The target is the bacterial flagellar basal body rod protein FlgB.

Target sequence: MADDTMNILEKMLDIAAFRQRVLSSNIANADTPGYKAKDISFQQELDKAIKASNNGNRVSNFRQGYEVYETNTTMPNRDGNTVNLDIEMAKVAENTLIYNAATQLMTMKVRMLKDVIKGGR

Starting minibinder sequence: MTDDEFLEKLKIYMRQGRSEEEQEEVVIEYYRKNKDDKSERIFKRMSPEQKGVLLQLIAEFIADN

Computed backbone of the complex, before any changes:
Amino acid sequence: MADDTMNILEKMLDIAAFRQRVLSSNIANADTPGYKAKDISFQQELDKAIKASNNGNRVSNFRQGYEVYETNTTMPNRDGNTVNLDIEMAKVAENTLIYNAATQLMTMKVRMLKDVIKGGR
Amino acid sequence: MTDDEFLEKLKIYMRQGRSEEEQEEVVIEYYRKNKDDKSERIFKRMSPEQKGVLLQLIAEFIADN
């Protein structure tokens, strides 16, 4: 169904937007003593959303939020902070590309529907 | 390269069973021909897992159309 693709794209945007907030928090706390860098698994959250859609549990996904975990990709500094700005900025760039791709695909889907109805682009 | 040309080329590669690396080259070609140098560089640096997420997203879109 065309609505299923739009729902998947919408979920991808939600996951990317949430991840952006997590990554922004890491960057904002790069100098905060004891702060541990956090992330989410894009693939796990997408898989959960697909399974929840099949079970009709769309509302519960909003209530539960996304699973945030502490990354262990860098050694803590003297202050116990694990944020590595180079790593976080690379993740932001990747996340932005995925978000833009999902937005672009949604725009293409709308244009395809208009072309079928009106016979033009 | 238009959006429609990109999607059609990638769809053909997927139907032919071409490797993920070959499919990735179609994405790179799209960014390059549209002069999106930032996206081209970011995509090239992405891990195979993140490139796979992007390709899966496009594949779901193609399968629905």

All structures and binding effects described here are computed, and none has been measured.

The first mutant is Phe43Asp, in binder helix 3, where the phenylalanine rests against target Leu97. With this replacement, the binder likely ranks far below the starting design, which serves as the reference. The mutant cannot be placed reliably on the target. A charged carboxylate is probably a poor substitute for an aromatic ring beside leucine.

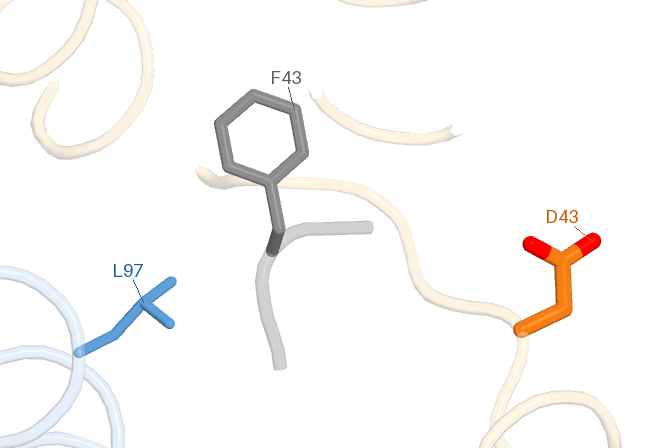
Phe43Asp laid onto the reference pose, with the old side chain gray, the new one orange and target Leu97 blue. Each close-up shows one of several predicted models, with close polar atoms joined by dashes; a bond that most other predictions lack is treated as absent in the text.

Asp3Tyr/Ser39Met changes helices 1 and 3. Binder Asp3 hydrogen-bonds to target Gln104, touches Met108 and forms a salt bridge with Arg111, while binder Ser39 only grazes target Leu97. With this pair, the binder is predicted to grip the target far worse. No dependable binding mode emerges. Losing the aspartate's polar contacts may contribute, but neither replacement is tested alone.

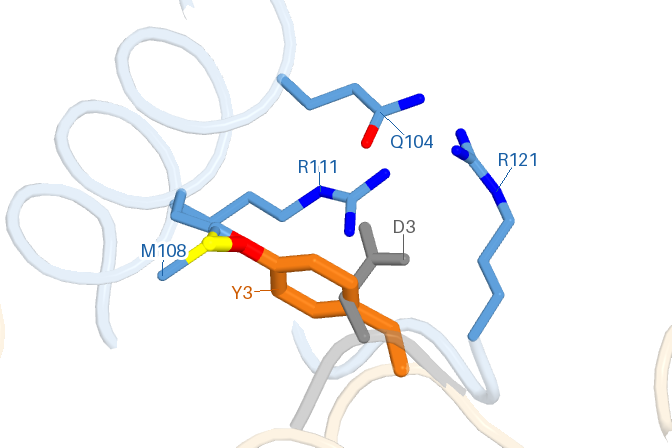
Asp3Tyr beside target Gln104, Met108, Arg111 and Arg121.

Asp4Trp/Tyr30Ser replaces a helix 1 aspartate that brushes target Met112 and a helix 2 tyrosine that hydrogen-bonds to target Gln104. The effect is a large drop in predicted affinity. The modelled complex is too uncertain to show whether the added bulk, the lost tyrosine or both are responsible.

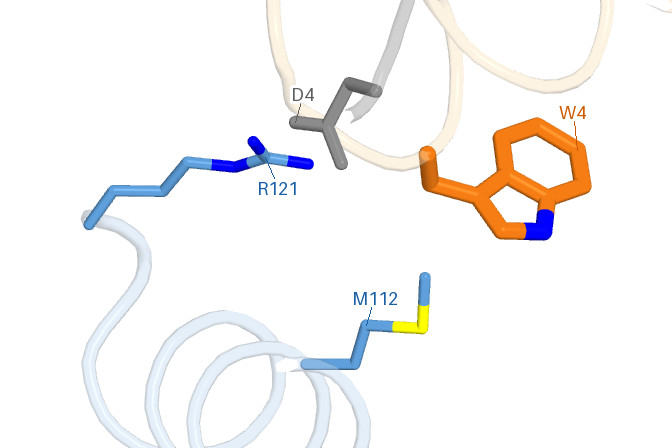
Asp4Trp laid onto the reference pose, with target Met112 and Arg121.

Leu7Phe/Val53Trp enlarges two nonpolar binder residues. Leu7, in helix 1, lies against target Met108, and Val53, in helix 4, just reaches target Met12, Phe42 and Ile98. This mutant likely ranks below the reference. Its position on the target is unresolved, so crowding by either ring is only a possibility.

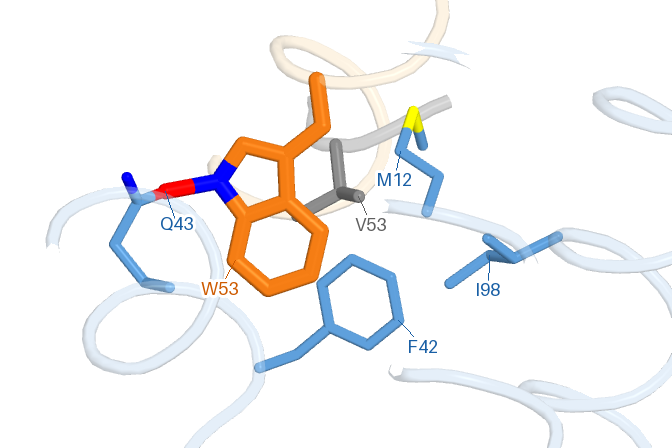
Val53Trp among target Met12, Phe42, Gln43 and Ile98.

Leu7Trp changes only the helix 1 leucine that meets target Met108. With tryptophan here, the binder is expected to grip the target less well. Its new contacts cannot be assigned with confidence. Both mutants with a ring at position 7 fall behind, suggesting that the smaller leucine fits this space better.

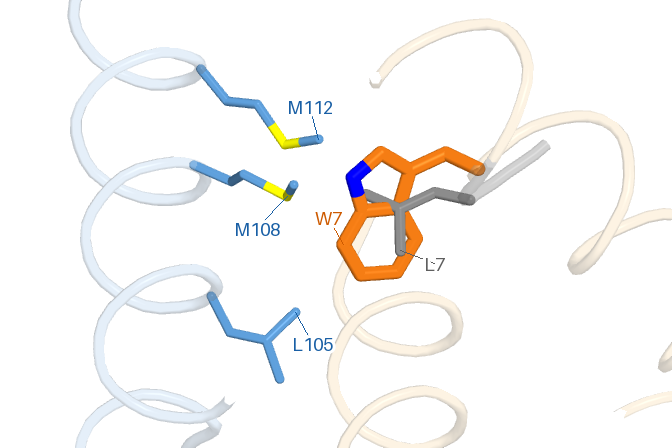
Leu7Trp with target Leu105, Met108 and Met112.

Ser39Phe/Met46Lys alters the helix 3 serine at the edge of target Leu97 and a loop methionine that lies across target Glu94 and Leu97. Together they lower computed affinity sharply, leaving no trustworthy pose. Lysine could in principle pair with the glutamate, but its charge may suit the leucine poorly. The phenylalanine's share is unknown.

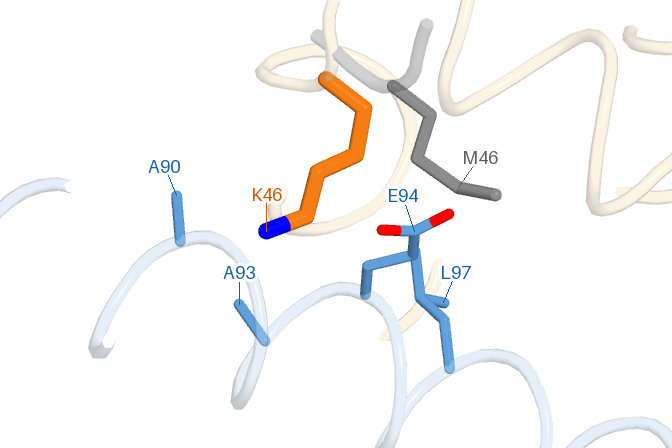
Met46Lys near target Ala90, Ala93, Glu94 and Leu97.

Tyr30Pro removes the helix 2 side chain that hydrogen-bonds to target Gln104. With proline, the binder likely ranks far below the reference. No convincing complex is predicted. Proline lacks the backbone amide hydrogen that a helix relies on, so the cost may come more from a disturbed fold than from the missing bond to the target.

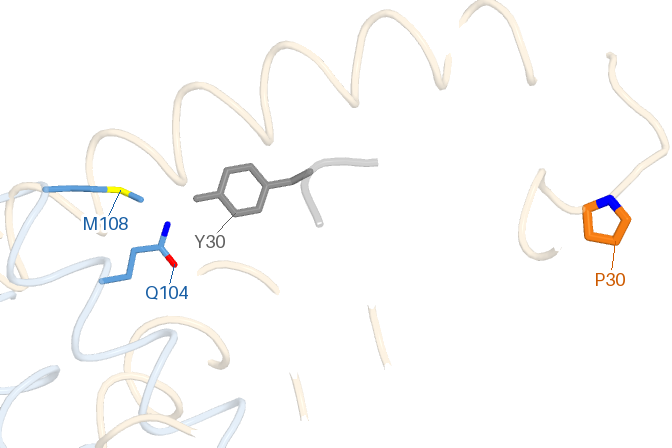
Tyr30Pro laid onto the reference pose, with target Gln104 and Met108.

Met46Lys/Asp64Gln again replaces the loop methionine over target Glu94 and Leu97. It also changes binder Asp64, in helix 4, which touches and hydrogen-bonds to target Thr5 and forms a salt bridge with Lys109. The modelled grip is far worse, and the bound arrangement is uncertain. Met46Lys is a plausible cause, having now appeared in two poor mutants, but it is never isolated.

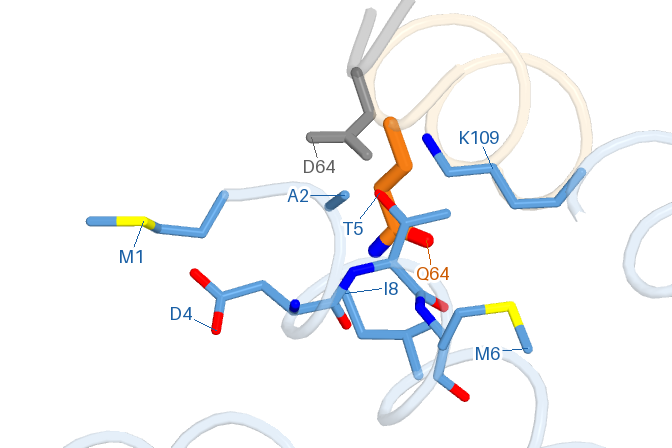
Asp64Gln laid onto the reference pose, with target residues including Thr5, Ile8 and Lys109.

Tyr31Ile changes a helix 2 residue in only glancing contact with target Leu97. This replacement lowers predicted affinity and gives no reliable pose. Such a light contact hardly explains the result, though the tyrosine may help support the binder's own fold.

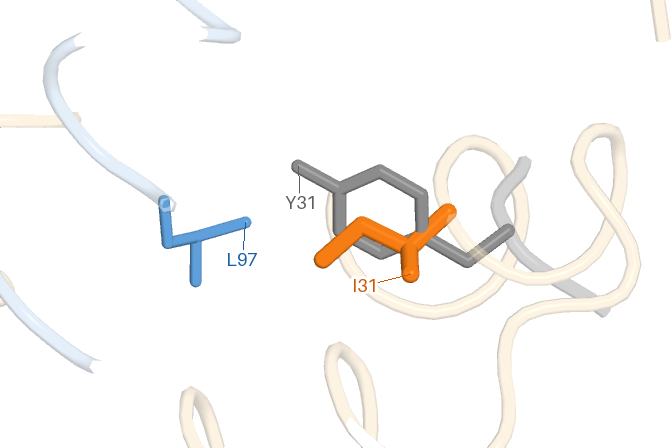
Tyr31Ile next to target Leu97.

Gln50Met sits in helix 4, where the glutamine makes only faint contact with target Arg19, Glu94 and Ile98. With methionine, the binder likely ranks far above the reference. Met50 settles against target Phe42, Glu94 and Ile98, and binder Leu54 also gains contact with Ile98. A flexible nonpolar side chain probably fills this largely hydrophobic patch better than an amide, which is costly to remove from water. This mutant becomes the reference.

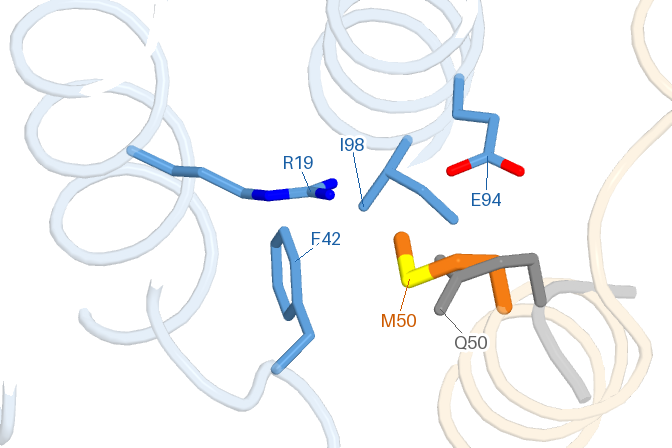
Gln50Met among target Arg19, Phe42, Glu94 and Ile98.

Asp3Leu/Ile58Tyr is made on that background. Binder Asp3 hydrogen-bonds to target Gln104 and touches Met108, while binder Ile58, in helix 4, scarcely reaches target Leu105. With both replacements, the binder is predicted to grip the target better. Leu3 gives up the hydrogen bond and nestles against target Gln104, Leu105 and Met108, and Tyr58 also leans on Leu105. Binder Leu7, Leu54 and Leu57 gain contacts with target Leu105, Leu97 and Ala101, respectively. Fuller nonpolar coverage of this target helix is the likely reason, though the credit cannot be divided. Both replacements join Met50 in the new reference.

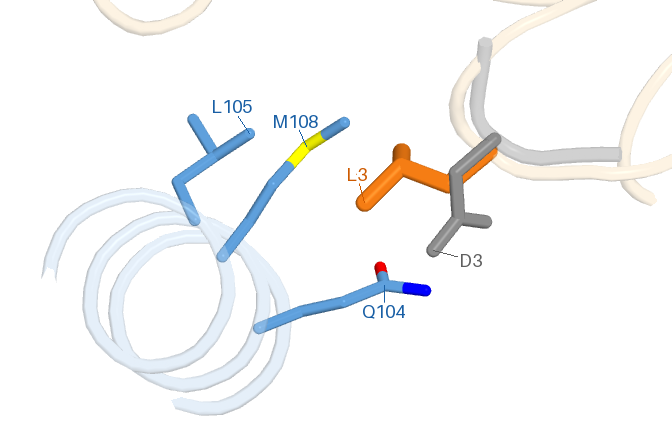
Asp3Leu with target Gln104, Leu105 and Met108.

Asp4Phe/Leu57Tyr introduces two rings. Binder Asp4 now rests on target Met108, and binder Leu57, in helix 4, sits among target Met12, Ala101, Ala102 and Leu105. The pair reduces expected affinity. Phe4 keeps the Met108 contact, but Tyr57 retains only Met12 and Ala102. Binder Leu3 loses target Leu105, and the hydrogen bonds from binder Tyr30 and Glu49 to target Gln104 and Ser41 disappear. Tyrosine may be too large for the leucine's niche and shift the interface, although Phe4 could contribute.

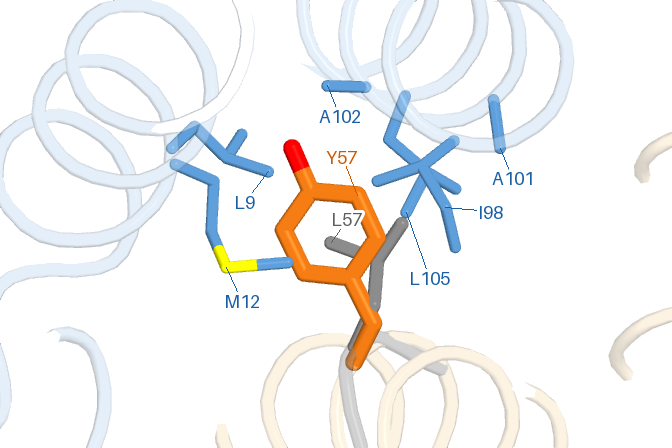
Leu57Tyr among target Leu9, Met12, Ile98, Ala101, Ala102 and Leu105.

Val53Lys/Asp64Gln changes two helix 4 residues. The valine contacts target Phe42 and Gln43, and the aspartate touches and hydrogen-bonds to target Thr5. This mutant likely ranks far below the reference. Lys53 adds a hydrogen bond to Gln43 but leaves Phe42, while Gln64 keeps only the hydrogen bond to Thr5. Binder Glu49 loses its bond to target Ser41 and its packing against Gln43, and binder Leu3 parts from target Leu105. Binder Tyr58 and Phe61 pick up target Ala101 and Leu9, apparently without compensating. Putting a charge beside Phe42 is a plausible cost, but Asp64Gln cannot be cleared.

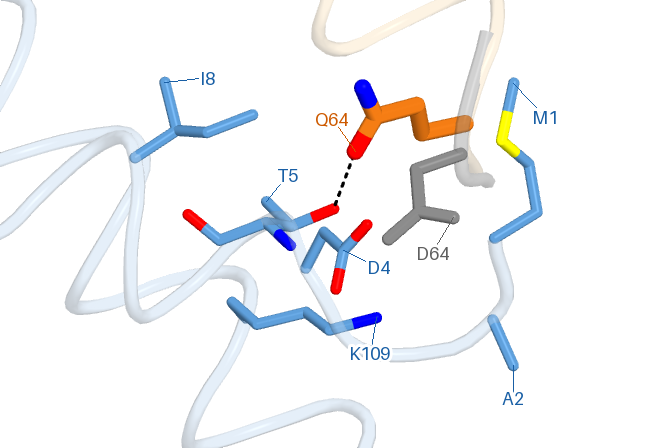
Asp64Gln with target residues including Asp4, Thr5, Ile8 and Lys109.

Tyr30Ser/Asn65Tyr replaces the tyrosine bonded to target Gln104 and the binder's terminal asparagine, which hydrogen-bonds to target Lys109 and lies against Lys109 and Met112. With this pair, the modelled grip is about the same, and the reference is kept. Ser30 has no steady target contact, and Tyr65 moves onto target Met108. Binder Tyr31 and Phe61 lose target Leu97 and Thr5, respectively. Either the two hydrogen bonds contribute little here, or the new aromatic contact offsets their loss.

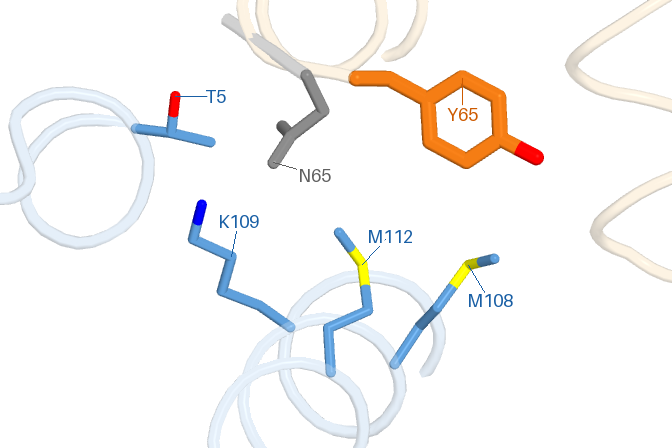
Asn65Tyr with target Thr5, Met108, Lys109 and Met112.

Glu49Tyr changes a helix 4 glutamate that hydrogen-bonds to target Ser41 and the backbone of Gln43, and also rests against Gln43. The replacement lowers computed affinity. Tyr49 preserves all these contacts, so they do not explain the decline. Farther away, binder Phe61 gains target Leu9 while binder Leu3 loses target Leu105, which may reflect a small shift of the whole binder.

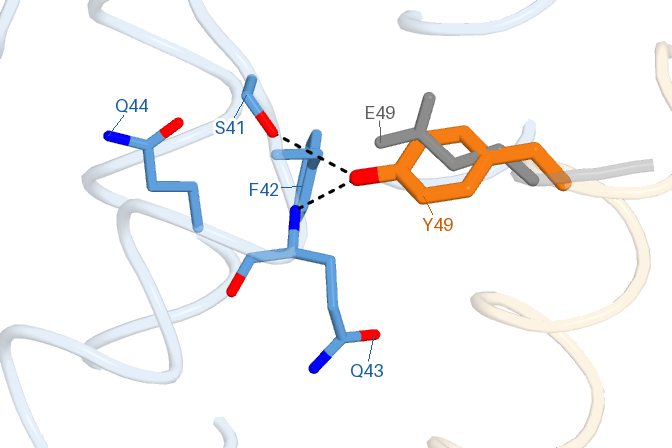
Glu49Tyr beside target Ser41, Phe42, Gln43 and Gln44.

Asp64Ser shortens the helix 4 residue that touches and hydrogen-bonds to target Thr5. With serine, the binder likely ranks alongside the reference, which stays in place. Ser64 keeps both interactions, suggesting that a small polar side chain is enough here and the negative charge is dispensable.

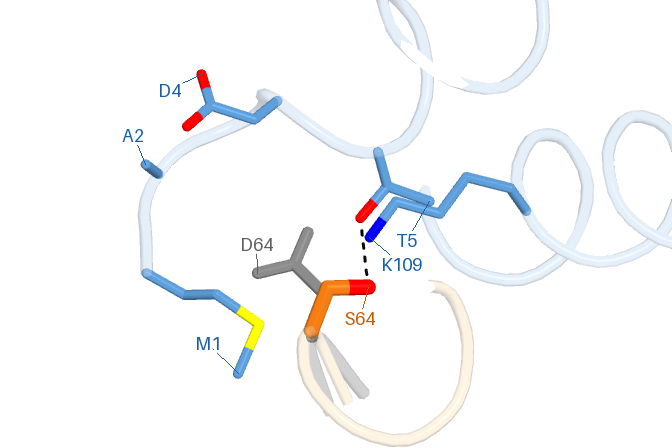
Asp64Ser with target Met1, Ala2, Asp4, Thr5 and Lys109.

The best design overall carries Asp3Leu/Gln50Met/Ile58Tyr. It is predicted to bind far better than the start, with a confidently modelled interface.

Final sequence: MTLDEFLEKLKIYMRQGRSEEEQEEVVIEYYRKNKDDKSERIFKRMSPEMKGVLLQLYAEFIADN

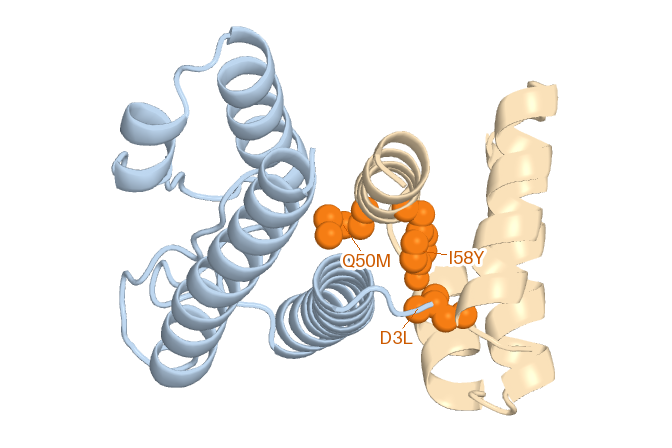
The whole final complex, with the target pale blue, the binder pale orange and side chains that differ from the start as orange spheres.

The predictions favor a binder that covers the target's nonpolar helical face, from Leu97 and Ile98 through Leu105 to Met108, together with nearby Phe42. The clearest single preference is methionine over glutamine at binder position 50. Leu3 and Tyr58 are favored as a pair around target Leu105. Binder Leu7, Ile42, Met46, Val53, Leu54, Leu57 and Phe61 supply most of the remaining hydrophobic surface, though Ile42, Leu54 and Phe61 are untested. Among the binder's polar contacts, position 49 prefers glutamate to tyrosine, while position 64 accepts aspartate or serine.

The predictions argue against aspartate at binder position 43, proline at 30, isoleucine at 31 and tryptophan at 7. Lysine at 46 or 53 and large rings at 4, 53 or 57 also look unfavorable, although that evidence comes only from paired replacements. Overall, well-fitted nonpolar side chains appear to count for more in predicted binding than extra bulk or any one hydrogen bond.